The target was a viral protein from unclassified Caudoviricetes, annotated as "Coil containing protein"; the sequence used may be one domain of it. Its binding site was a helical surface where charged side chains mixed with aromatic and aliphatic ones.

Target sequence: MSQHQFDSIEKSLHFIDQQASEYAKAKSNRVHLEEFRKVKKAVLVRQAKEEGVKTAQERESYAYSHEEYIALLDGLKAAVETEETLRWRLTAARENIDYRKHRGIYEMAQMKLV

Starting design, a 73-residue minibinder: MSKAEQRAANQARLAEVNAKADELTEKFLPLARKIAEIGDATDEDARLAEKLANMLQSLHPEGATLRAQLAAS

Folding the sequences together gives this model.
Amino acid sequence: MSQHQFDSIEKSLHFIDQQASEYAKAKSNRVHLEEFRKVKKAVLVRQAKEEGVKTAQERESYAYSHEEYIALLDGLKAAVETEETLRWRLTAARENIDYRKHRGIYEMAQMKLV
Amino acid sequence: MSKAEQRAANQARLAEVNAKADELTEKFLPLARKIAEIGDATDEDARLAEKLANMLQSLHPEGATLRAQLAAS
């Protein structure tokens, strides 16, 4: 969806101001889900051990194929996509500010104001 | 309830969600990292970590919903 969101320094600064907390919350959620995935794996390995699964390799296979683990991977994928989208949009806003500053300097140099 | 009262209620609830999420995260992350480091967990640690993670998993979507509602209001 094309919007002229970054067509001025002021609009880029507004975007950064509005979205910084959203990015922080998206990152917090992604970190939480990454750690939850590791916890879930450990819990499922323990469950496999209690159910009589003999080898570490088979216990890991049990955990990684478990529906609860797969559901967390789906949630983590969505969380990574959200976080990365916001990160790159914030990056684009900062780069657009730099572009417009450089364009202003170039235009002043062309006018021999230095 | 007026639009202003609904917005205020959403703001208050969001503050509660954020504060609780921060509190739970401070407890959860060290425990989760301990569990990941040893590759296995005691029953007590595993139960607590999963409980904290489940609570956080419910708070994050509620926070997102509230932020979307406030952005639209």
């Amino acid at each position: 969806m094309s919007q002229h969101q970054f067509d001025s320094i002021e609009k880029s600064l507004h975007f950064i101001d509005q979205q910084a907390s959203e990015y922080a919350k998206a990152k917090s959620n992604r970190v939480h889900l990454e750690e939850f995935r590791k916890v879930k794996k450990a819990v499922l390995v323990r469950q496999a051990k209690e159910e009589g699964v003999k080898t570490a390799q088979e216990r890991e296979s049990y955990a990684y194929s478990h529906e609860e683990y797969i559901a967390l991977l789906d949630g983590l994928k969505a969380a990574v996509e959200t976080e990365e989208t916001l990160r790159w949009r914030l990056t684009a806003a900062r780069e657009n500010i730099d572009y417009r500053k450089h364009r202003g300097i170039y235009e002043m140099a062309q006018m021999k104001l230095v | 309830m007026s639009k202003a009262e609904q917005r205020a209620a959403n703001q208050a609830r969001l503050a509660e969600v954020n504060a609780k999420a921060d509190e739970l995260t401070e407890k959860f992350l060290p425990l989760a990292r301990k569990i990941a480091e040893i590759g296995d967990a005691t029953d007590e640690d595993a139960r607590l970590a999963e409980k904290l993670a489940n609570m956080l998993q419910s708070l994050h979507p509620e926070g997102a919903t509230l932020r979307a509602q406030l952005a639209a209001s």

The binder met the target with two helices joined by a loop. In the middle of the site, binder F28, L29, A53, L56 and Q57 covered target V31, H32, E35, F36 and V39. On the flanks, binder D43, E50 and R67 formed salt bridges with target R46, K40 and E22, respectively. All structures, and every verdict on whether a substitution helped or hurt binding, were computed rather than measured.

Round 1 tested D22W in the first helix, where the aspartate only grazed target K25. Predicted binding versus the starting design was far weaker. The variant could not be placed on the target with confidence, so there were no contacts to explain the loss. The starting design remained the running best.

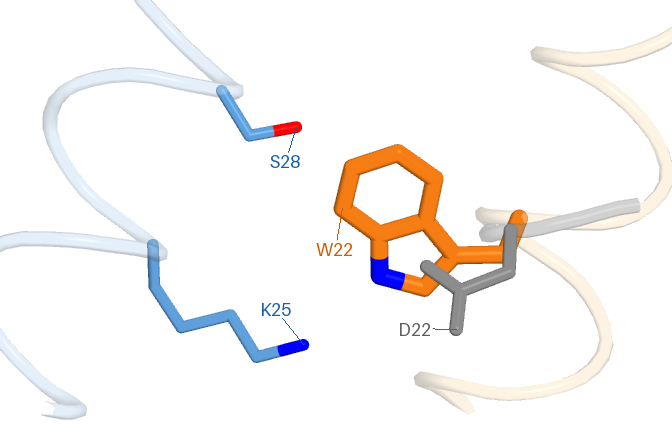
D22W laid onto the earlier design's pose, with the old side chain in gray, the new one in orange, and target K25 and S28 in blue. The close-ups each come from a single predicted structure, whose polar contacts are dashed; only those that persist from model to model count as bonds in the text.

Round 2 made A41W in the loop, where the alanine had only brushed target R46. Computation placed the variant far above the running best, and it was carried forward. The tryptophan lay against target A42, V43 and R46, and the backbones of binder W41 and G39 both hydrogen-bonded to R46. Binder D43 lost its salt bridge to that arginine, and binder F28 and A49 came off target V39. The broad indole probably repaid those losses by covering nonpolar surface that a methyl group could not reach.

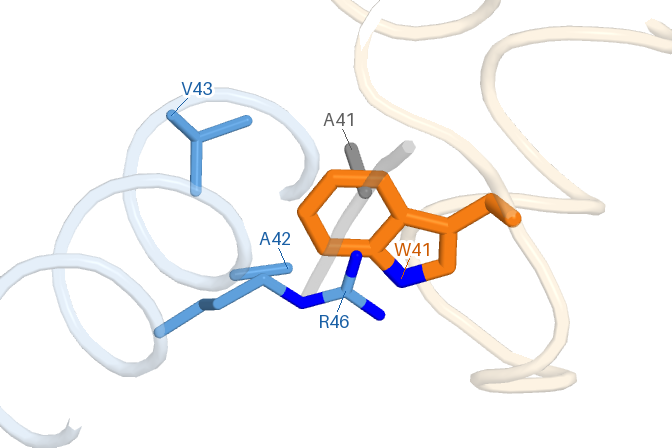
A41W with target A42, V43 and R46, the old binder laid onto the new pose.

Round 3 tried R33H, replacing a first-helix arginine that formed a salt bridge with target E35. Set against the running best, the variant was indistinguishable in predicted binding and was not kept. The histidine found no steady partner, and the backbone bond from binder G39 to target R46 was also lost. The salt bridge apparently contributed little, as is common for ion pairs that compete with water.

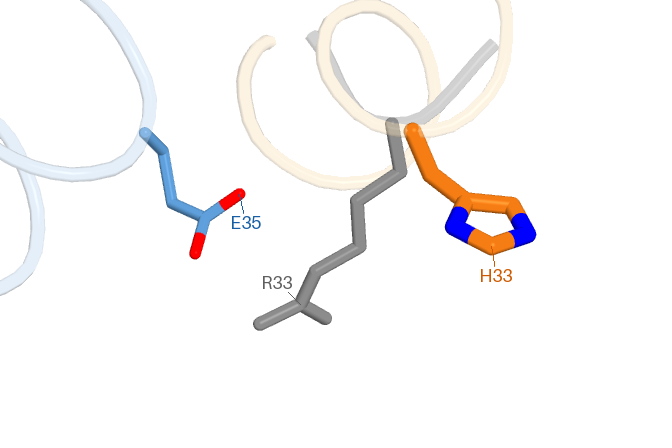
R33H with target E35.

Round 4 introduced F28W in the first helix, where the phenylalanine rested on target H32, E35 and F36. The complex was predicted to hold about as tightly as the running best, so F28 stayed. Tryptophan touched the same residues, suggesting that either ring could fill the space. Elsewhere, binder A36 gained target V39, but binder E37 came near the like-charged target E35, and binder L29, G39 and W41 lost contacts with target E35, R46 and A42, respectively.

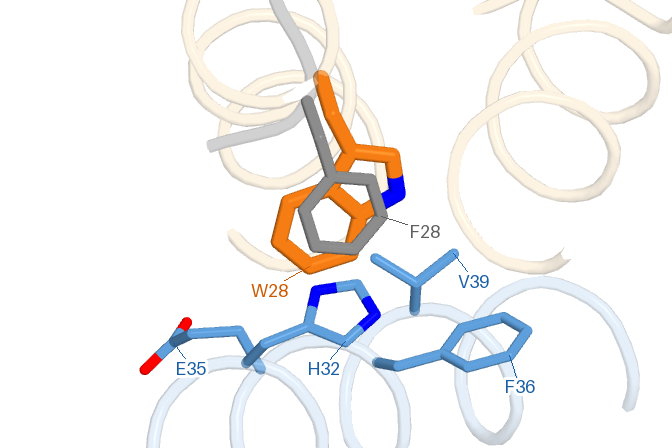
F28W with target H32, E35, F36 and V39.

Round 5 made A53F in the second helix, where the alanine sat against target F36. Modelled binding versus the running best was stronger, and A41W+A53F became the new running best. The phenyl ring kept target F36 and also reached H32, L33 and L72, probably filling a largely hydrophobic recess that alanine had left open. Binder T25 gained packing and a hydrogen bond with target H32, and binder R33 settled against target E35, while binder E50 lost its salt bridge to target K40.

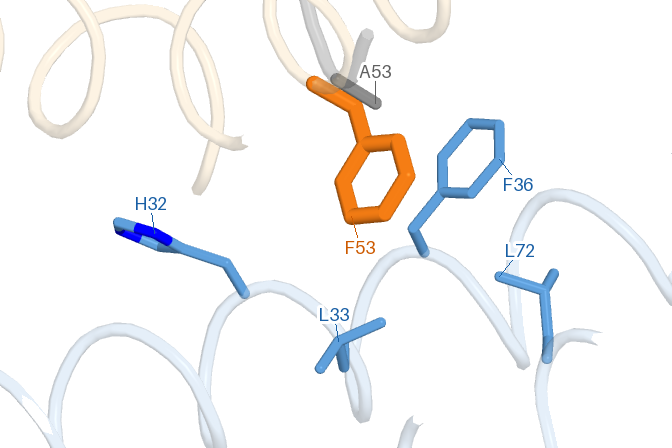
A53F with target H32, L33, F36 and L72.

Round 6 tested G39A, at a loop glycine whose backbone hydrogen-bonded to target R46. The prediction put it level with the running best, which stood. Alanine made the same bond, though binder H60 slipped off target K25. Because the loop contact ran through the main chain, an added methyl group probably mattered little.

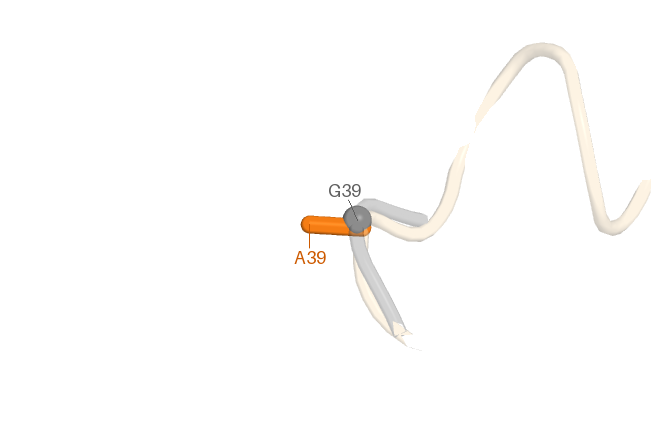
G39A, with no target residue close enough to be drawn.

Round 7 tried E50H in the second helix, where the glutamate now leaned on target F36. Compared with the running best, the variant showed much the same computed binding and was set aside. Histidine also leaned on F36, while binder Q57 and H60 lost touch with target L33 and K25, respectively. The contact at position 50 did not seem to need a negative charge.

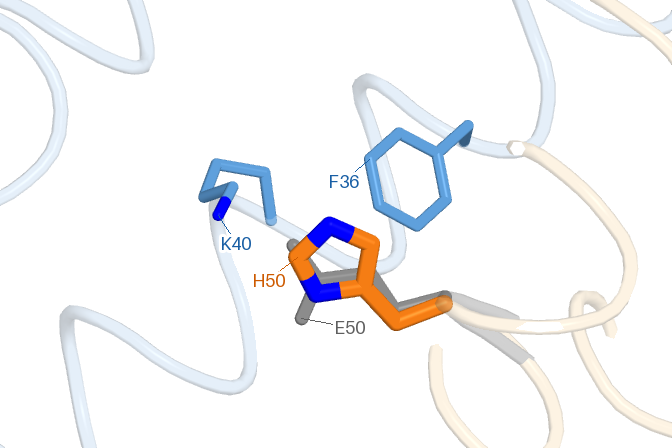
E50H with target F36 and K40.

Round 8 introduced F28I, replacing the ring that lay across target H32, E35 and F36. The complex was predicted to bind far less tightly than the running best, and the substitution was dropped. Isoleucine made no stable contact with the target, and binder L29 and R33 both lost target E35. The salt bridges from binder D43 to target R46 and from binder E50 to target K40 returned without making up the difference. Hydrophobicity alone was apparently insufficient: a short, β-branched side chain lacks the reach and flat face of a ring.

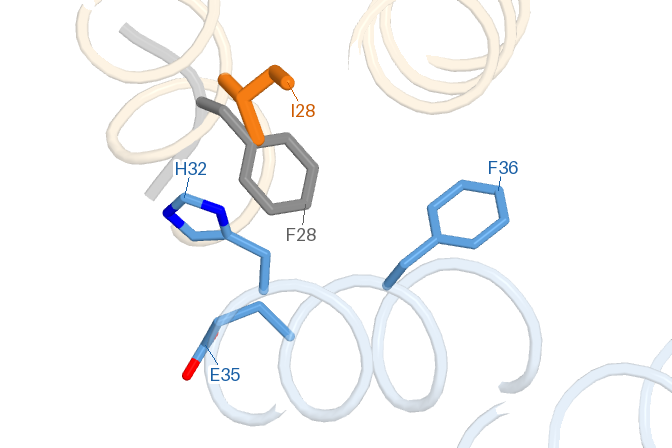
F28I with target H32, E35 and F36.

Round 9 made A32G in the first helix, where the alanine lightly touched target E35 and V39. Expected binding versus the running best was equivalent, and A32 was retained. Glycine still grazed V39, and binder R33 stopped packing against target E35. The methyl group seemed to add little, and glycine's usual cost to a helix did not show in the outcome.

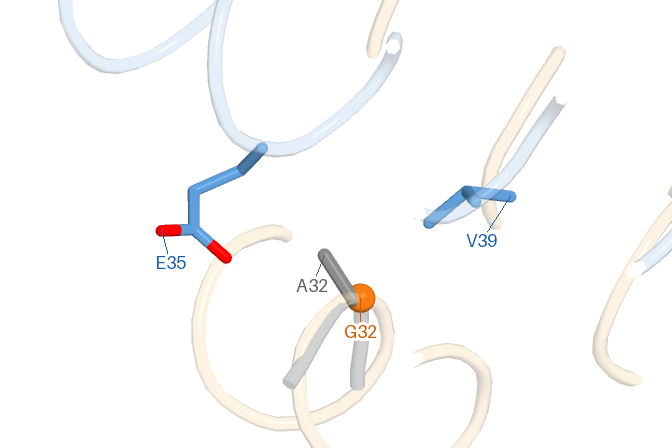
A32G with target E35 and V39.

Round 10 tested R67H near the end of the second helix, where the arginine lay along target E22 and K25 and formed a salt bridge with E22. Modelling placed it level with the running best, which was unchanged. Histidine still touched E22 and hydrogen-bonded to the backbone of target Q18, while binder H60 lost target K25. The new bond may have offset the lost ion pair, or neither counted for much at this edge of the site.

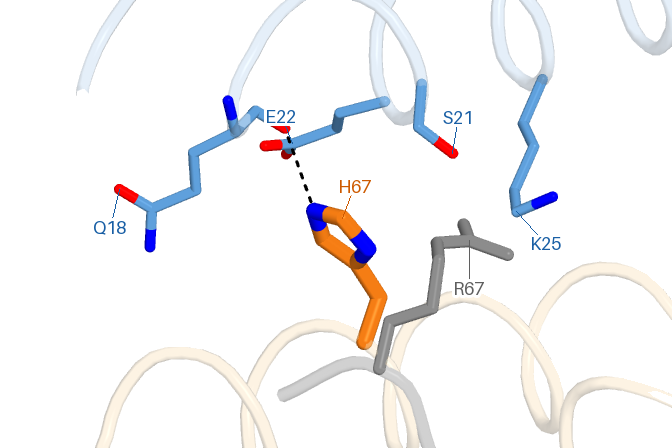
R67H with target Q18, S21, E22 and K25.

Round 11 tried F28D, again at the phenylalanine covering target H32, E35 and F36. Set against the running best, its predicted binding was inferior, and it was discarded. Aspartate only skimmed H32; binder R33 lost its hold on target E35, and binder F53 lost target H32. Loss of the ring's packing was the likely cause, as with isoleucine. A carboxylate near target E35 could also be unfavorable, but the contacts did not explain why isoleucine suffered the larger drop.

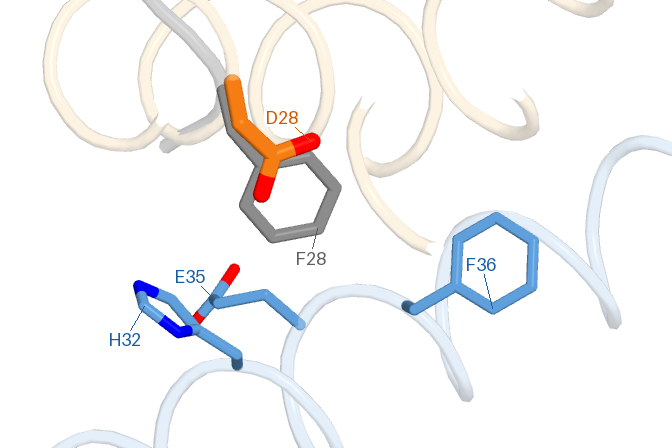
F28D with target H32, E35 and F36.

Round 12 introduced H60L in the second helix, where the histidine touched target K25 and N29. The complex was expected to be about as tight as the running best, so H60 stayed. Leucine kept only N29, binder N18 gained a hydrogen bond to target K25, and binder Q57 lost target L33. These small exchanges suggested that the imidazole was not essential.

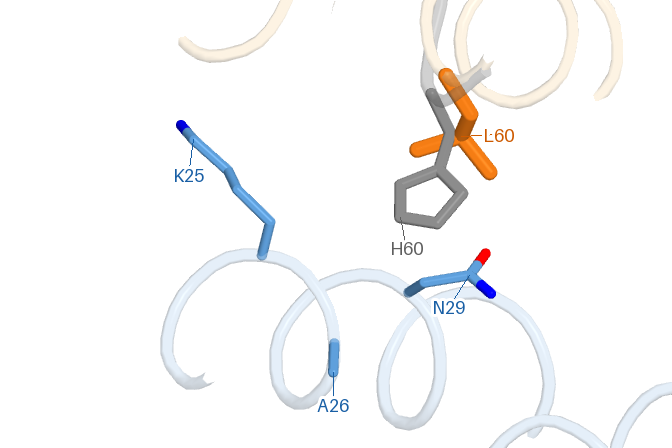
H60L with target K25, A26 and N29.

Round 13 made F53Y, at the ring lodged among target H32, L33, F36 and L72. Predicted binding versus the running best was equivalent, and phenylalanine was kept. Tyrosine reached the same residues, although binder Q57 came away from target L33. The shared aromatic ring probably did the work, with the hydroxyl tolerated but unrewarded.

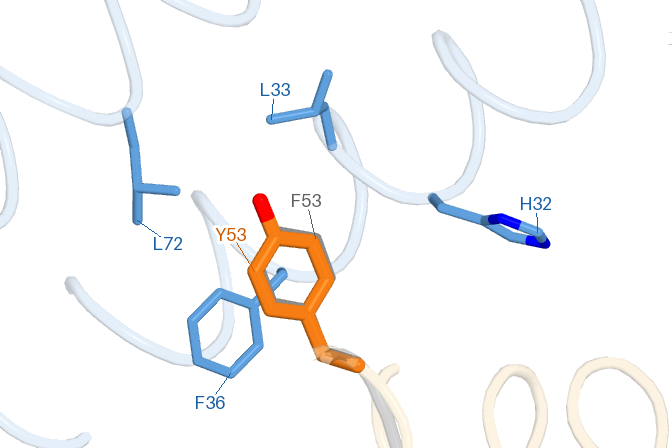
F53Y with target H32, L33, F36 and L72.

Round 14 tested R67M, removing the arginine that paired with target E22 and lay against K25. The calculation ranked it alongside the running best, and it was not adopted. Methionine packed against target S21, E22 and K25, and binder A71 reached target Q18. Together with R67H, this implied that the positive charge here was dispensable.

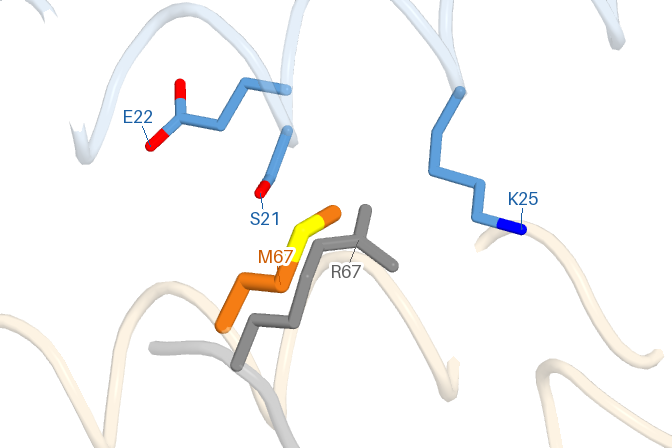
R67M with target S21, E22 and K25.

Round 15 tried W41Y in the loop, where the tryptophan covered target A42, V43 and R46 and bonded to R46 through its backbone. Against the running best, the variant's modelled binding was indistinguishable, and W41 remained. Tyrosine gave up A42, kept the other contacts and added a further hydrogen bond to R46. Binder D43 regained its salt bridge to that arginine, while binder H60 lost target K25. The added polar contacts may have compensated for the smaller ring.

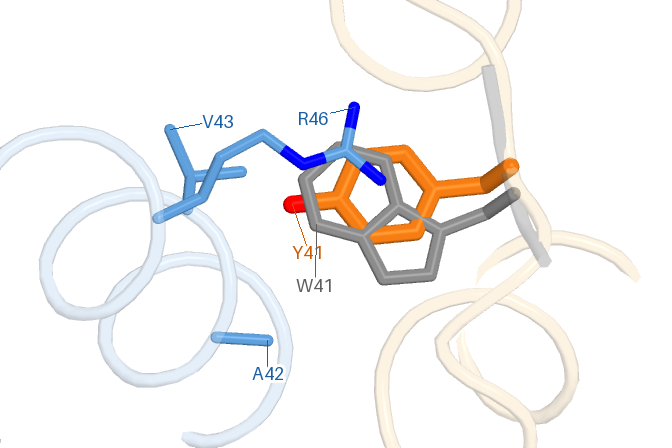
W41Y with target A42, V43 and R46.

Round 16 introduced R33M, where the arginine both packed against target E35 and paired with its charge. The complex was computed to hold about as tightly as the running best, which stayed in place. Methionine made no lasting contact with the target, and binder H60 lost target K25. As with histidine at this position, the interface appeared to manage without the salt bridge.

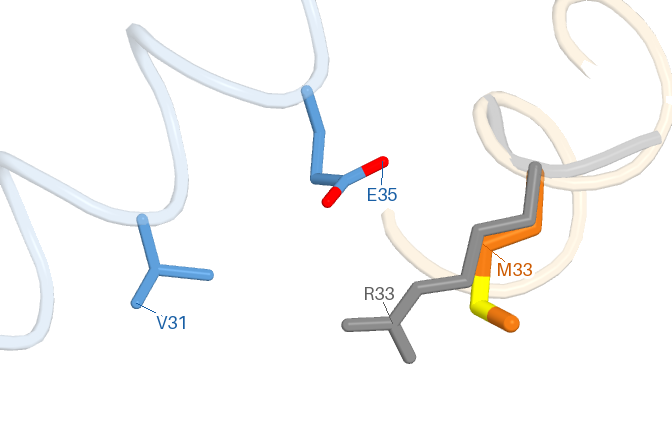
R33M with target V31 and E35.

Round 17 made L29F in the first helix, where the leucine rested on target E35. Predicted binding versus the running best was about equal, so the substitution was not carried forward. Phenylalanine spread over target V31, H32 and E35, but binder T25 and R33 lost their packing on target H32 and E35, respectively. The ring may simply have taken over surface that its neighbors had covered.

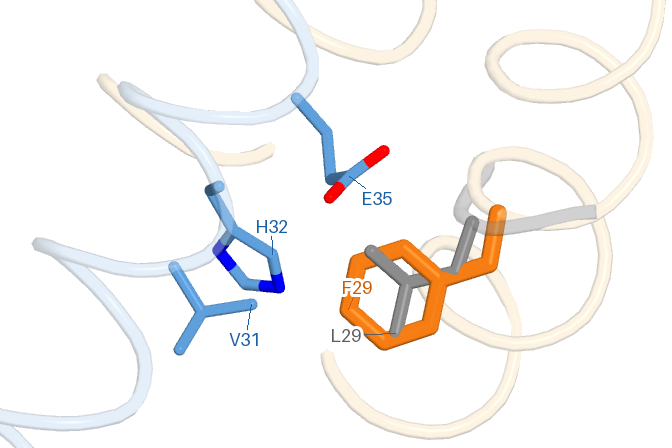
L29F with target V31, H32 and E35.

Round 18 tested L29K, at the same leucine beside target E35. Computation placed it level with the running best, and L29 was retained. Lysine packed against E35 without forming a salt bridge, and binder R33 lost both its packing and its ion pair there. Since leucine, phenylalanine and lysine fared alike, this position seemed undemanding.

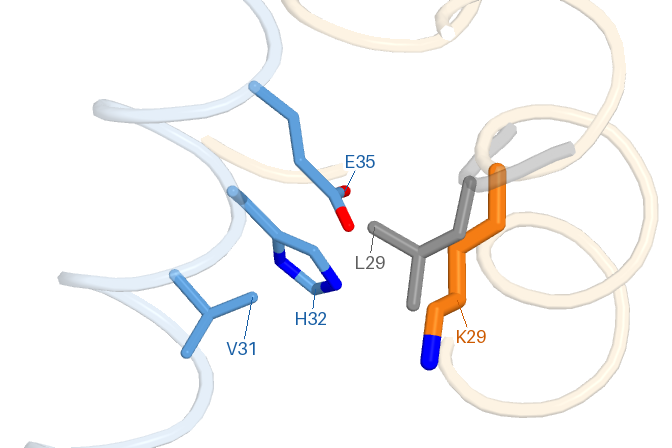
L29K with target V31, H32 and E35.

The best design overall was A41W+A53F, which had a confidently modelled interface and was predicted to bind far better than the starting design.

Final sequence: MSKAEQRAANQARLAEVNAKADELTEKFLPLARKIAEIGDWTDEDARLAEKLFNMLQSLHPEGATLRAQLAAS

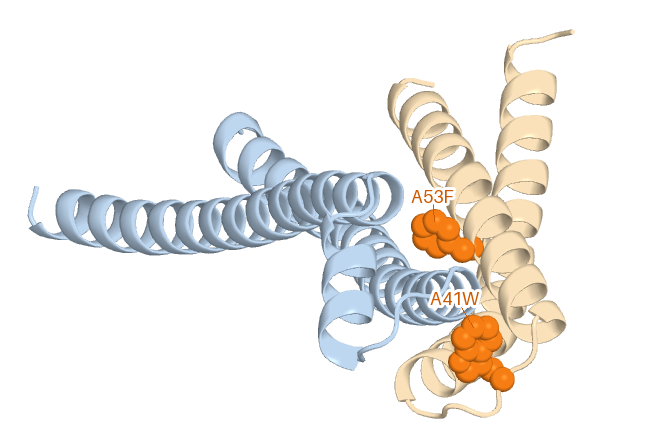
The whole final complex, with the target in pale blue, the binder in pale orange, and the side chains that differ from the start as orange spheres.

Against this target, the predictions favored aromatic side chains at three binder positions. Position 28 called for phenylalanine or tryptophan over target H32, E35 and F36. Loop position 41 did well with tryptophan or tyrosine against target V43 and R46, with its backbone hydrogen-bonded to R46. Position 53 did well with phenylalanine or tyrosine among target H32, L33, F36 and L72. At each, having a ring mattered more than which of the tested rings it was.

Binder positions 29, 32, 33, 39, 50, 60 and 67 accepted the substitutions tried without clear predicted gain or loss, and the salt bridges to target E22 and E35 could each be given up. The predictions argued against leaving alanine at binder position 41 or 53, putting tryptophan at position 22, or trading the ring at position 28 for a branched aliphatic or small acidic side chain.